# Tuning an antibody against pyrroline-5-carboxylate reductase

Let's begin with an arginine. It projects from a helix of our target, pyrroline-5-carboxylate reductase from Methylobacteriaceae, offering a charged tip to pair with and a long stem to lean against.

Here is the target: MSEFADLIARAVNPSMTREARESVYGVVKEAVQRLQTRDGMEPDDPRIALQQHLVEETIRDVEADIARFTSLEKLERAHAAQVADEAAAARRR

And here is our starting antibody Fv: VH: QVQLVQSGAEVKKPGASVKVSCKASGYTFTDYFLNWMRQAPGQGLEWMGWINPDDGTTKYADKFQGRVTFTLDTSISTAYMELSRLRSDDTAVYYCARDNPSTSFSFGYWGQGTLVTVSS VL: DVVMTQSPLSLPVTLGQPASISCRSSQSVSNYWLGNLLHWYLQKPGQSPQLLIYKISNRASGVPDRFSGSGSGTDFTLKISRVEAEDVGVYYCMQAYIASFTFGQGTKLEIK

Modelled complex:
């Protein structure tokens, strides 16, 4: 698993908007770039491309888990609405 | 009721490709991820990756990266797994399974499996 | 990457006796919103796998209460209080961790 997975997953959660999560991901990417500079990596250092790939992969994985949470909430709302509709229909009879 | 029905058994030569289908019914296809697993004869289960039918995004396990592709036809609620450059050790039963957020991303519904035999 | 190790790999049991299967992860992992997502599956002879236990200790729908799961950190256990003939098959643990899944090698339960 990516060394960034813990950092990224702790910084976002399913209740945040997509826009808010994207802002956090931007901050994380900038922080990684600052660390690369502090570690003395030249612009053509292959570790830069590797770290960028790992960060992007982690973001995709975190977003996939958030999408699963969103599906759960959607299903719970649909079930609650169905129960409410059935109750309303019973009242009209 | 939820059902995943897979395509039939395949016999392939080394170097070929195979495409296995998984047709879903009994639920809204785009609401749940589909995972692919395989199981070589007498061996354990191996996770190959997932596809999100809502947006087409995928993840492949490292072992299969570069050889496997997951695709969809949402109009018929069907997912596909294509494995290329087949070798004899790709002989296995291939499964699709739906992961379910309400049971903490466990796989509650599995296809019946598709035997792929790779022999020279 | 996370490696899941099951023991024993082969488990012969007398009908009516208890059985215990161990699953150990190479590192402690946890979903940051749901906790530790360790699941158990049973694959009966000639069948697809079926969900048995999800999230360490929750029985899936229709699973008898003679099955129980426990554990924390890196060490997890599936127990069967009294083995019945229909319990024959291969048991797999599976760890879920941020969009990734890893199975144990399987434990084959057989009746002596």
């Amino acid at each position: 698993m990516s060394e960034f997975a813990d950092l990224i997953a702790r910084a976002v959660n399913p209740s945040m908007t997509r826009e808010a999560r994207e802002s956090v991901y931007g901050v994380v990417k900038e922080a990684v770039q600052r660390l690369q500079t502090r570690d003395g990596m030249e612009p053509d250092d292959p570790r830069i491309a590797l770290q960028q790939h790992l960060v992007e992969e982690t973001i995709r994985d975190v977003e996939a888990d958030i999408a699963r949470f969103t599906s759960l909430e959607k299903l719970e709302r649909a079930h609650a609405a169905q129960v409410a509709d059935e109750a309303a229909a019973a009242r009209r009879r | 009721q939820v059902q995943l029905v897979q395509s039939g058994a395949e016999v392939k030569k080394p170097g070929a490709s195979v495409k296995v289908s998984c047709k879903a019914s009994g639920y809204t296809f785009t609401d749940y991820f589909l995972n692919w697993m395989r199981q070589a004869p007498g061996q354990g289960l191996e996770w190959m990756g997932w596809i999100n039918p809502d947006d087409g995004t995928t993840k492949y396990a490292d072992k299969f990266q570069g050889r496997v592709t997951f695709t969809l036809d949402t109009s018929i609620s069907t997912a596909y797994m294509e494995l290329s450059r087949l070798r004899s050790d790709d002989t296995a039963v291939y499964y699709c399974a739906r992961d379910n957020p309400s049971t903490s991303f466990s796989f509650g519904y599995w296809g019946q499996g598709t035997l792929v035999t790779v022999s020279s | 990457d996370v490696v899941m190790t099951q023991s024993p790999l082969s488990l012969p049991v007398t009908l009516g006796q208890p059985a215990s299967i161990s699953c150990r992860s190479s590192q402690s992992v946890s979903n940051y919103w749901l906790g530790n997502l360790l699941h158990w599956y049973l694959q009966k002879p000639g069948q697809s796998p079926q969900l048995l236990i999800y999230k360490i200790s929750n029985r899936a729908s229709g699973v008898p209460d003679r099955f129980s799961g426990s554990g924390s950190g890196t060490d997890f256990t599936l127990k069967i209080s009294r083995v019945e003939a229909e319990d024959v098959g291969v048991y797999y643990c599976m760890q879920a961790y941020i969009a990734s899944f890893t199975f144990g090698q399987g434990t084959k339960l057989e009746i002596k």

The structures are all modeled, so read every effect on binding as a prediction, not a measurement. Antibody residues carry HC or LC, for heavy or light chain, and unlabeled residues belong to the target. Numbering is sequential along each chain.

At the outset, our arginine, R68, forms a salt bridge with HC D99 and lies against HC F33, HC P101 and HC F105. The light chain reaches from the target's N-terminal helix across to D61, D65 and F69. We compare each mutant with the baseline, the best design so far.

## HC F33->P

With HC F33->P, predicted binding is sharply reduced. This CDR-H1 phenylalanine rests on A64, A67 and R68, and the proline mutant has no reliable placement on the target. Proline removes a backbone NH and restricts the chain, so it may distort the loop. We keep the starting design.

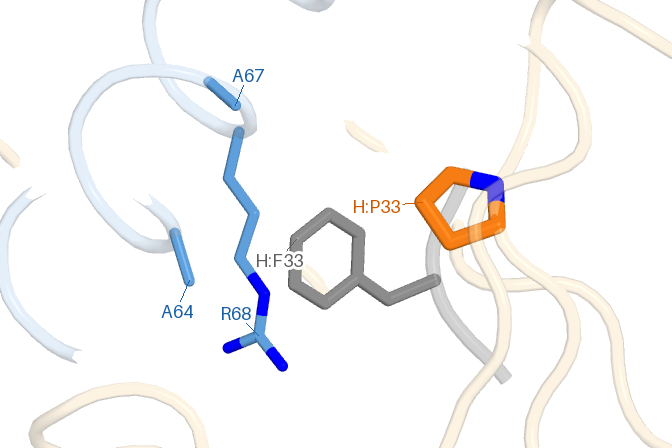
HC F33->P, with the old side chain in gray, the new one in orange, and target A64, A67 and R68 in blue. These views use one predicted model apiece and draw its polar contacts as dashes; the text counts only contacts that most of the models share.

## LC L34->P

LC L34->P gives us a better predicted binder. In CDR-L1, the leucine touches F69, whereas proline makes no lasting target contact. Nearby, LC Y32 gains a hydrogen bond to D65. Meanwhile HC D31 loses its salt bridge to K74, HC F33 leaves A67, and HC F105 leaves F69. The benefit seems indirect: perhaps proline holds the loop in a shape that suits its neighbors. This mutant becomes the baseline.

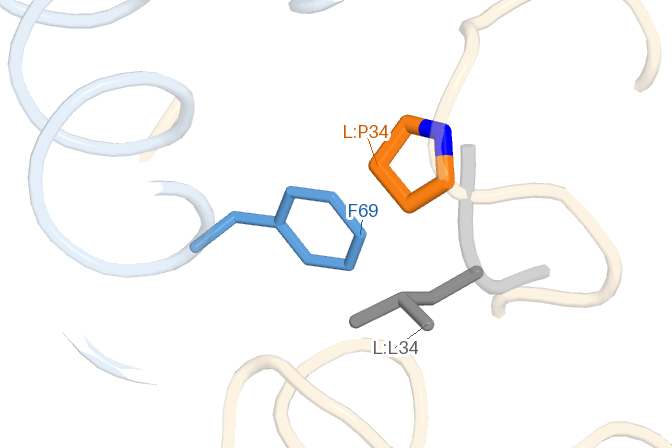
LC L34->P beside target F69.

## LC Y97->V

The swap LC Y97->V makes a much poorer predicted binder, and we leave it behind. In the baseline, this CDR-L3 tyrosine hydrogen-bonds to D6 and lies against A9. With valine, no convincing complex emerges. A short side chain without a hydroxyl probably cannot secure the N-terminal helix.

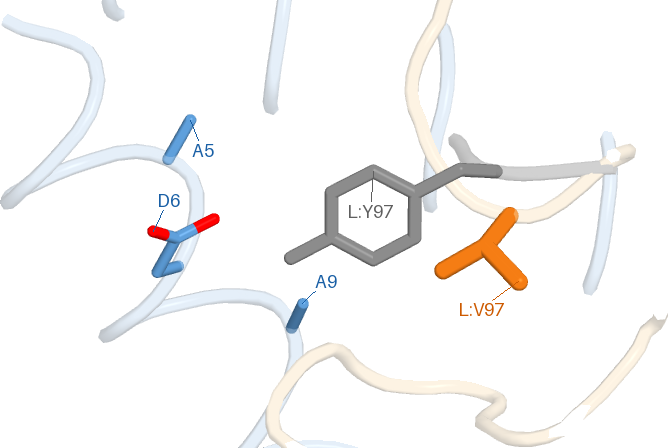
LC Y97->V, laid onto the baseline's pose, with target A5, D6 and A9.

## LC I98->F

Predicted binding is greatly reduced by LC I98->F, so isoleucine stays. It sits in CDR-L3 and nestles between helices, against A5, A9, T58, D61 and V62. Phenylalanine keeps all but T58. Elsewhere, HC P101 comes off R68, and HC D62 approaches E57, bringing negative charges together. The bulkier ring may be nudging the whole antibody out of position.

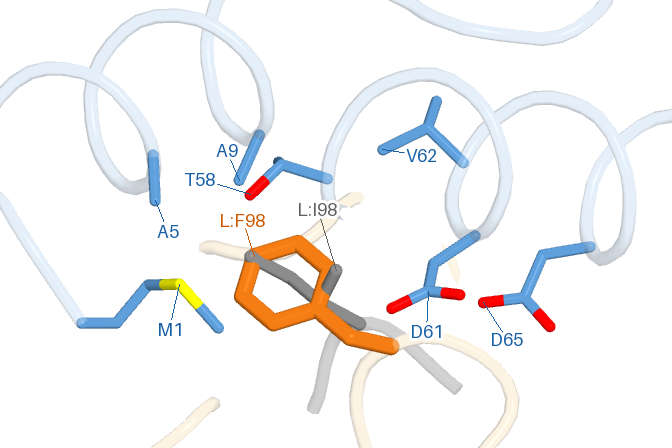
LC I98->F among target M1, A5, A9, T58, D61, V62 and D65.

## LC Y32->S

Back in CDR-L1, LC Y32->S is a far poorer predicted binder. Tyrosine covers A9 and hydrogen-bonds to D65, while the serine mutant cannot be placed with confidence. Serine also has a hydroxyl, but presumably lacks the reach and the packing surface. The baseline stands.

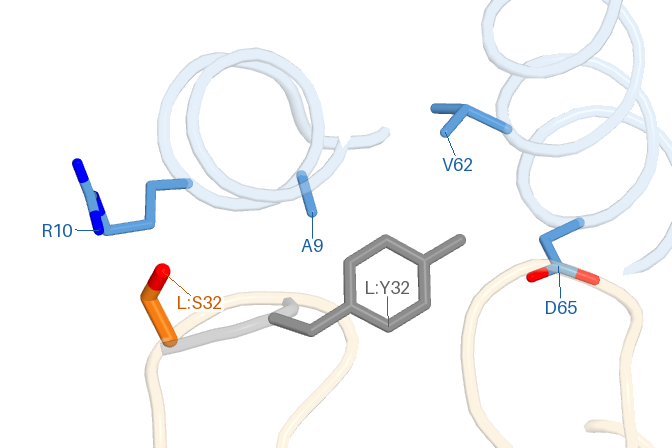
LC Y32->S, laid onto the baseline's pose, with target A9, R10, V62 and D65.

## LC Y32->L

With LC Y32->L, predicted binding is again steeply reduced, and we keep tyrosine. No dependable bound arrangement appears. Leucine could in principle cover A9, but its side chain cannot hydrogen-bond to D65. Taken with serine, this suggests the position needs ring and hydroxyl together.

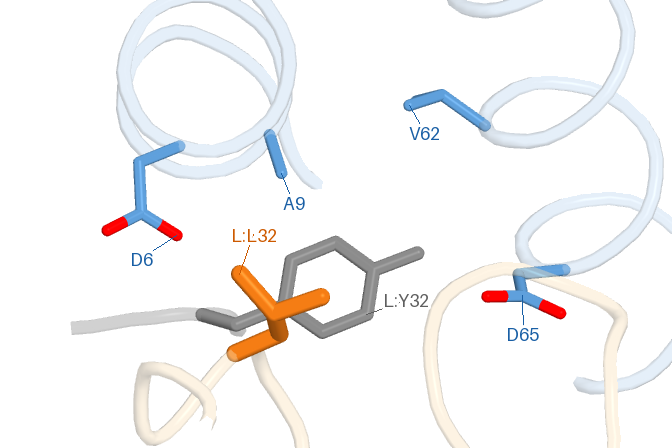
LC Y32->L near target D6, A9, V62 and D65.

## HC F105->K

Moving to CDR-H3, HC F105->K yields a poorer predicted binder. Phenylalanine lies against D65 and R68. Lysine touches both and adds a salt bridge to D65. Why isn't that enough? It may be costly to strip water from a positive charge beside R68, and the flat ring is gone. We drop the swap.

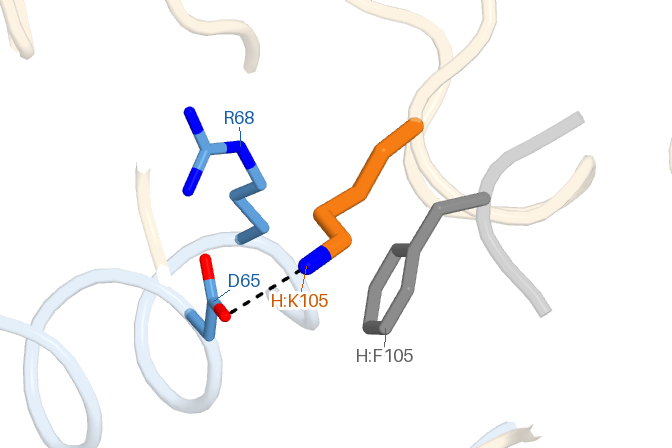
HC F105->K with target D65 and R68.

## LC A96->Y

LC A96->Y leaves predicted binding essentially unchanged. The CDR-L3 alanine has no stable target contact, while tyrosine presses on D65 and hydrogen-bonds to both D65 and R68. LC Y32 also settles against D65, but HC W50 loses A64 and LC I98 loses D61. Gains and losses appear to cancel, and we stay with alanine.

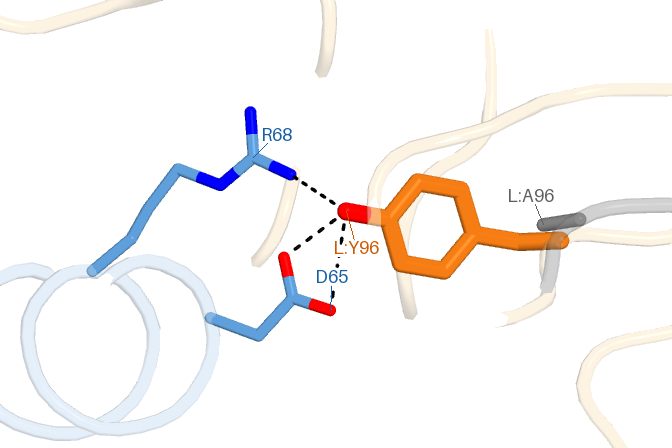
LC A96->Y with target D65 and R68.

## HC F105->L

Predicted binding is reduced with HC F105->L, so the baseline holds. Leucine keeps the contact with R68 but gives up D65. LC Y32 picks up packing against D65, while HC P101 loses R68. Being hydrophobic is apparently not enough to replace the ring.

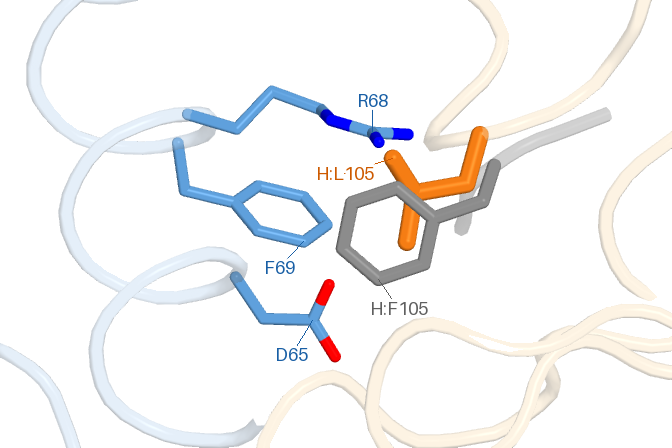
HC F105->L near target D65, R68 and F69.

## HC F33->S

For HC F33->S, predicted binding is about the same. The baseline's ring touches A64 and R68, whereas serine lets go of A64 and both touches and hydrogen-bonds to R68. HC W50 and HC N52 also close in on the arginine, though HC D62 nears the like-charged E57. We don't adopt the swap, but it suggests this ring is dispensable.

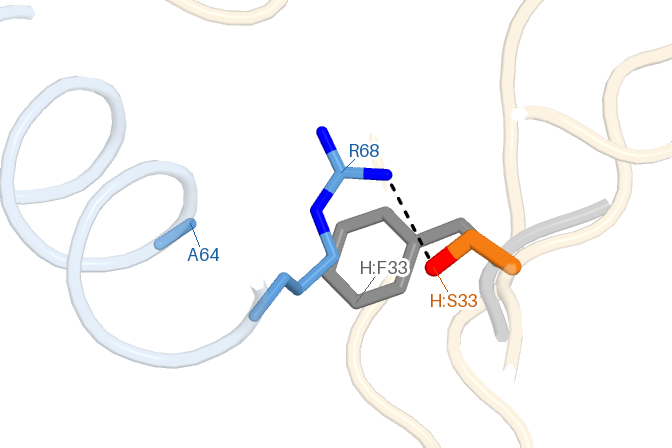
HC F33->S with target A64 and R68.

## LC I98->K

The LC I98->K mutant is a much poorer predicted binder, and we set it aside. Where isoleucine fits between the helices, lysine only grazes A5, D61 and D65. Those aspartates might look inviting, but a flexible, charged chain seems a poor match for the nonpolar surface of A5, A9 and V62.

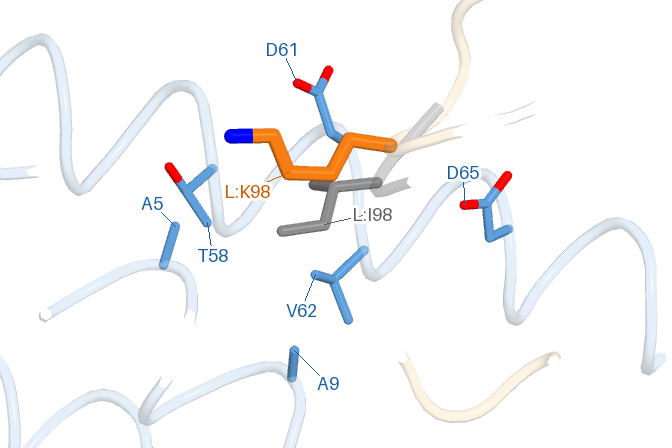
LC I98->K among target A5, A9, T58, D61, V62 and D65.

## LC I98->S

With LC I98->S, predicted binding is heavily reduced, and the antibody finds no clear seat on the target. Serine is probably too small and polar to fill the space that isoleucine occupies between A5, A9 and V62. Isoleucine remains.

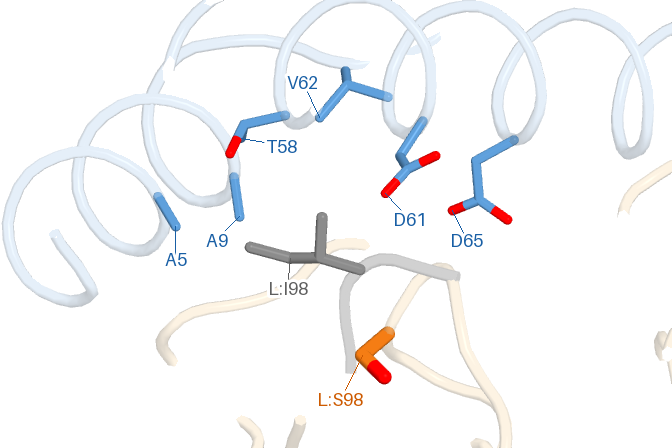
LC I98->S among target A5, A9, T58, D61, V62 and D65.

## HC F105->T

HC F105->T produces a poorer predicted binder. Threonine still meets R68 but no longer D65, and HC P101 slips off L72. Charged, aliphatic and small polar replacements all fall short, which suggests that a broad aromatic face suits this spot. We retain phenylalanine.

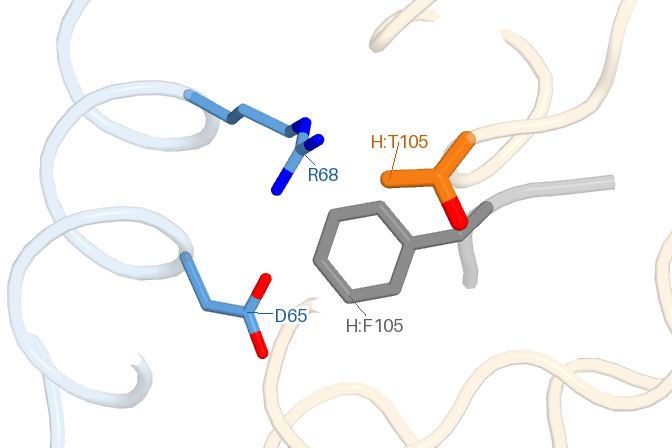
HC F105->T with target D65 and R68.

## HC F33->N

Predicted binding is improved by HC F33->N, which joins LC L34->P in the baseline. Asparagine stays against R68 and releases A64. HC W50 also leaves A64, while LC Y32 gains contact with V62. A smaller, polar residue may let the antibody settle differently, though the contacts don't clearly explain why asparagine helps when serine doesn't.

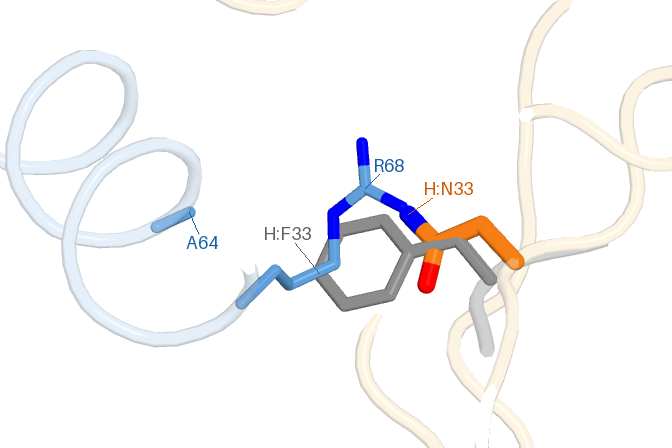
HC F33->N with target A64 and R68.

## LC I98->L

Against that new baseline, LC I98->L is a far poorer predicted binder, and we discard it. Leucine holds on to T58 but loses A5, A9, D61 and V62, and LC Y32 loses V62 as well. These side chains have the same atoms and branch at different points, so shape appears to matter beyond size or hydrophobicity.

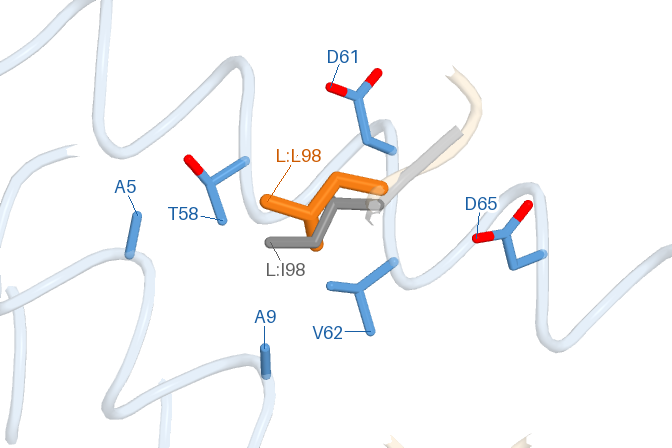
LC I98->L among target A5, A9, T58, D61, V62 and D65.

## HC F33->N / LC L34->P

Our best design carries HC F33->N / LC L34->P. It is a far better predicted binder than the start, with moderate confidence in its modeled interface.

Here is its sequence: VH: QVQLVQSGAEVKKPGASVKVSCKASGYTFTDYNLNWMRQAPGQGLEWMGWINPDDGTTKYADKFQGRVTFTLDTSISTAYMELSRLRSDDTAVYYCARDNPSTSFSFGYWGQGTLVTVSS VL: DVVMTQSPLSLPVTLGQPASISCRSSQSVSNYWPGNLLHWYLQKPGQSPQLLIYKISNRASGVPDRFSGSGSGTDFTLKISRVEAEDVGVYYCMQAYIASFTFGQGTKLEIK

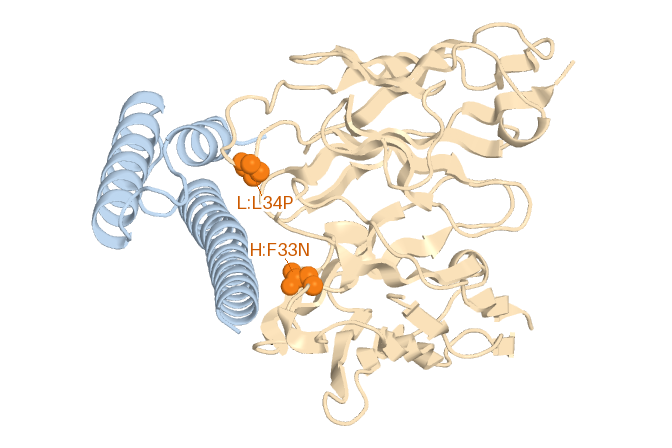
The whole complex, with the target in pale blue, the antibody in pale orange, and the side chains of HC F33->N / LC L34->P as orange spheres.

So what does this target want? On the light chain, the predictions favor LC I98 fitted between the helices, with tyrosines that both pack and hydrogen-bond: LC Y97 reaching D6, and LC Y32 reaching D65. They also favor LC P34, possibly for loop shape. Around our arginine, they favor the aromatic HC F105 and the compact, polar HC N33.

The modeled interface also rests on salt bridges from HC D99 to R68 and from HC K59 to E57 and D61, and on LC W33 spreading from P14 to F69, although no swap tests these.

The predictions argue against proline at HC 33, against giving up the rings at LC 32, LC 97 or HC 105, and against even a conservative change at LC 98. At this site, they favor preserving a close fit over trading it for an extra salt bridge or hydrogen bond.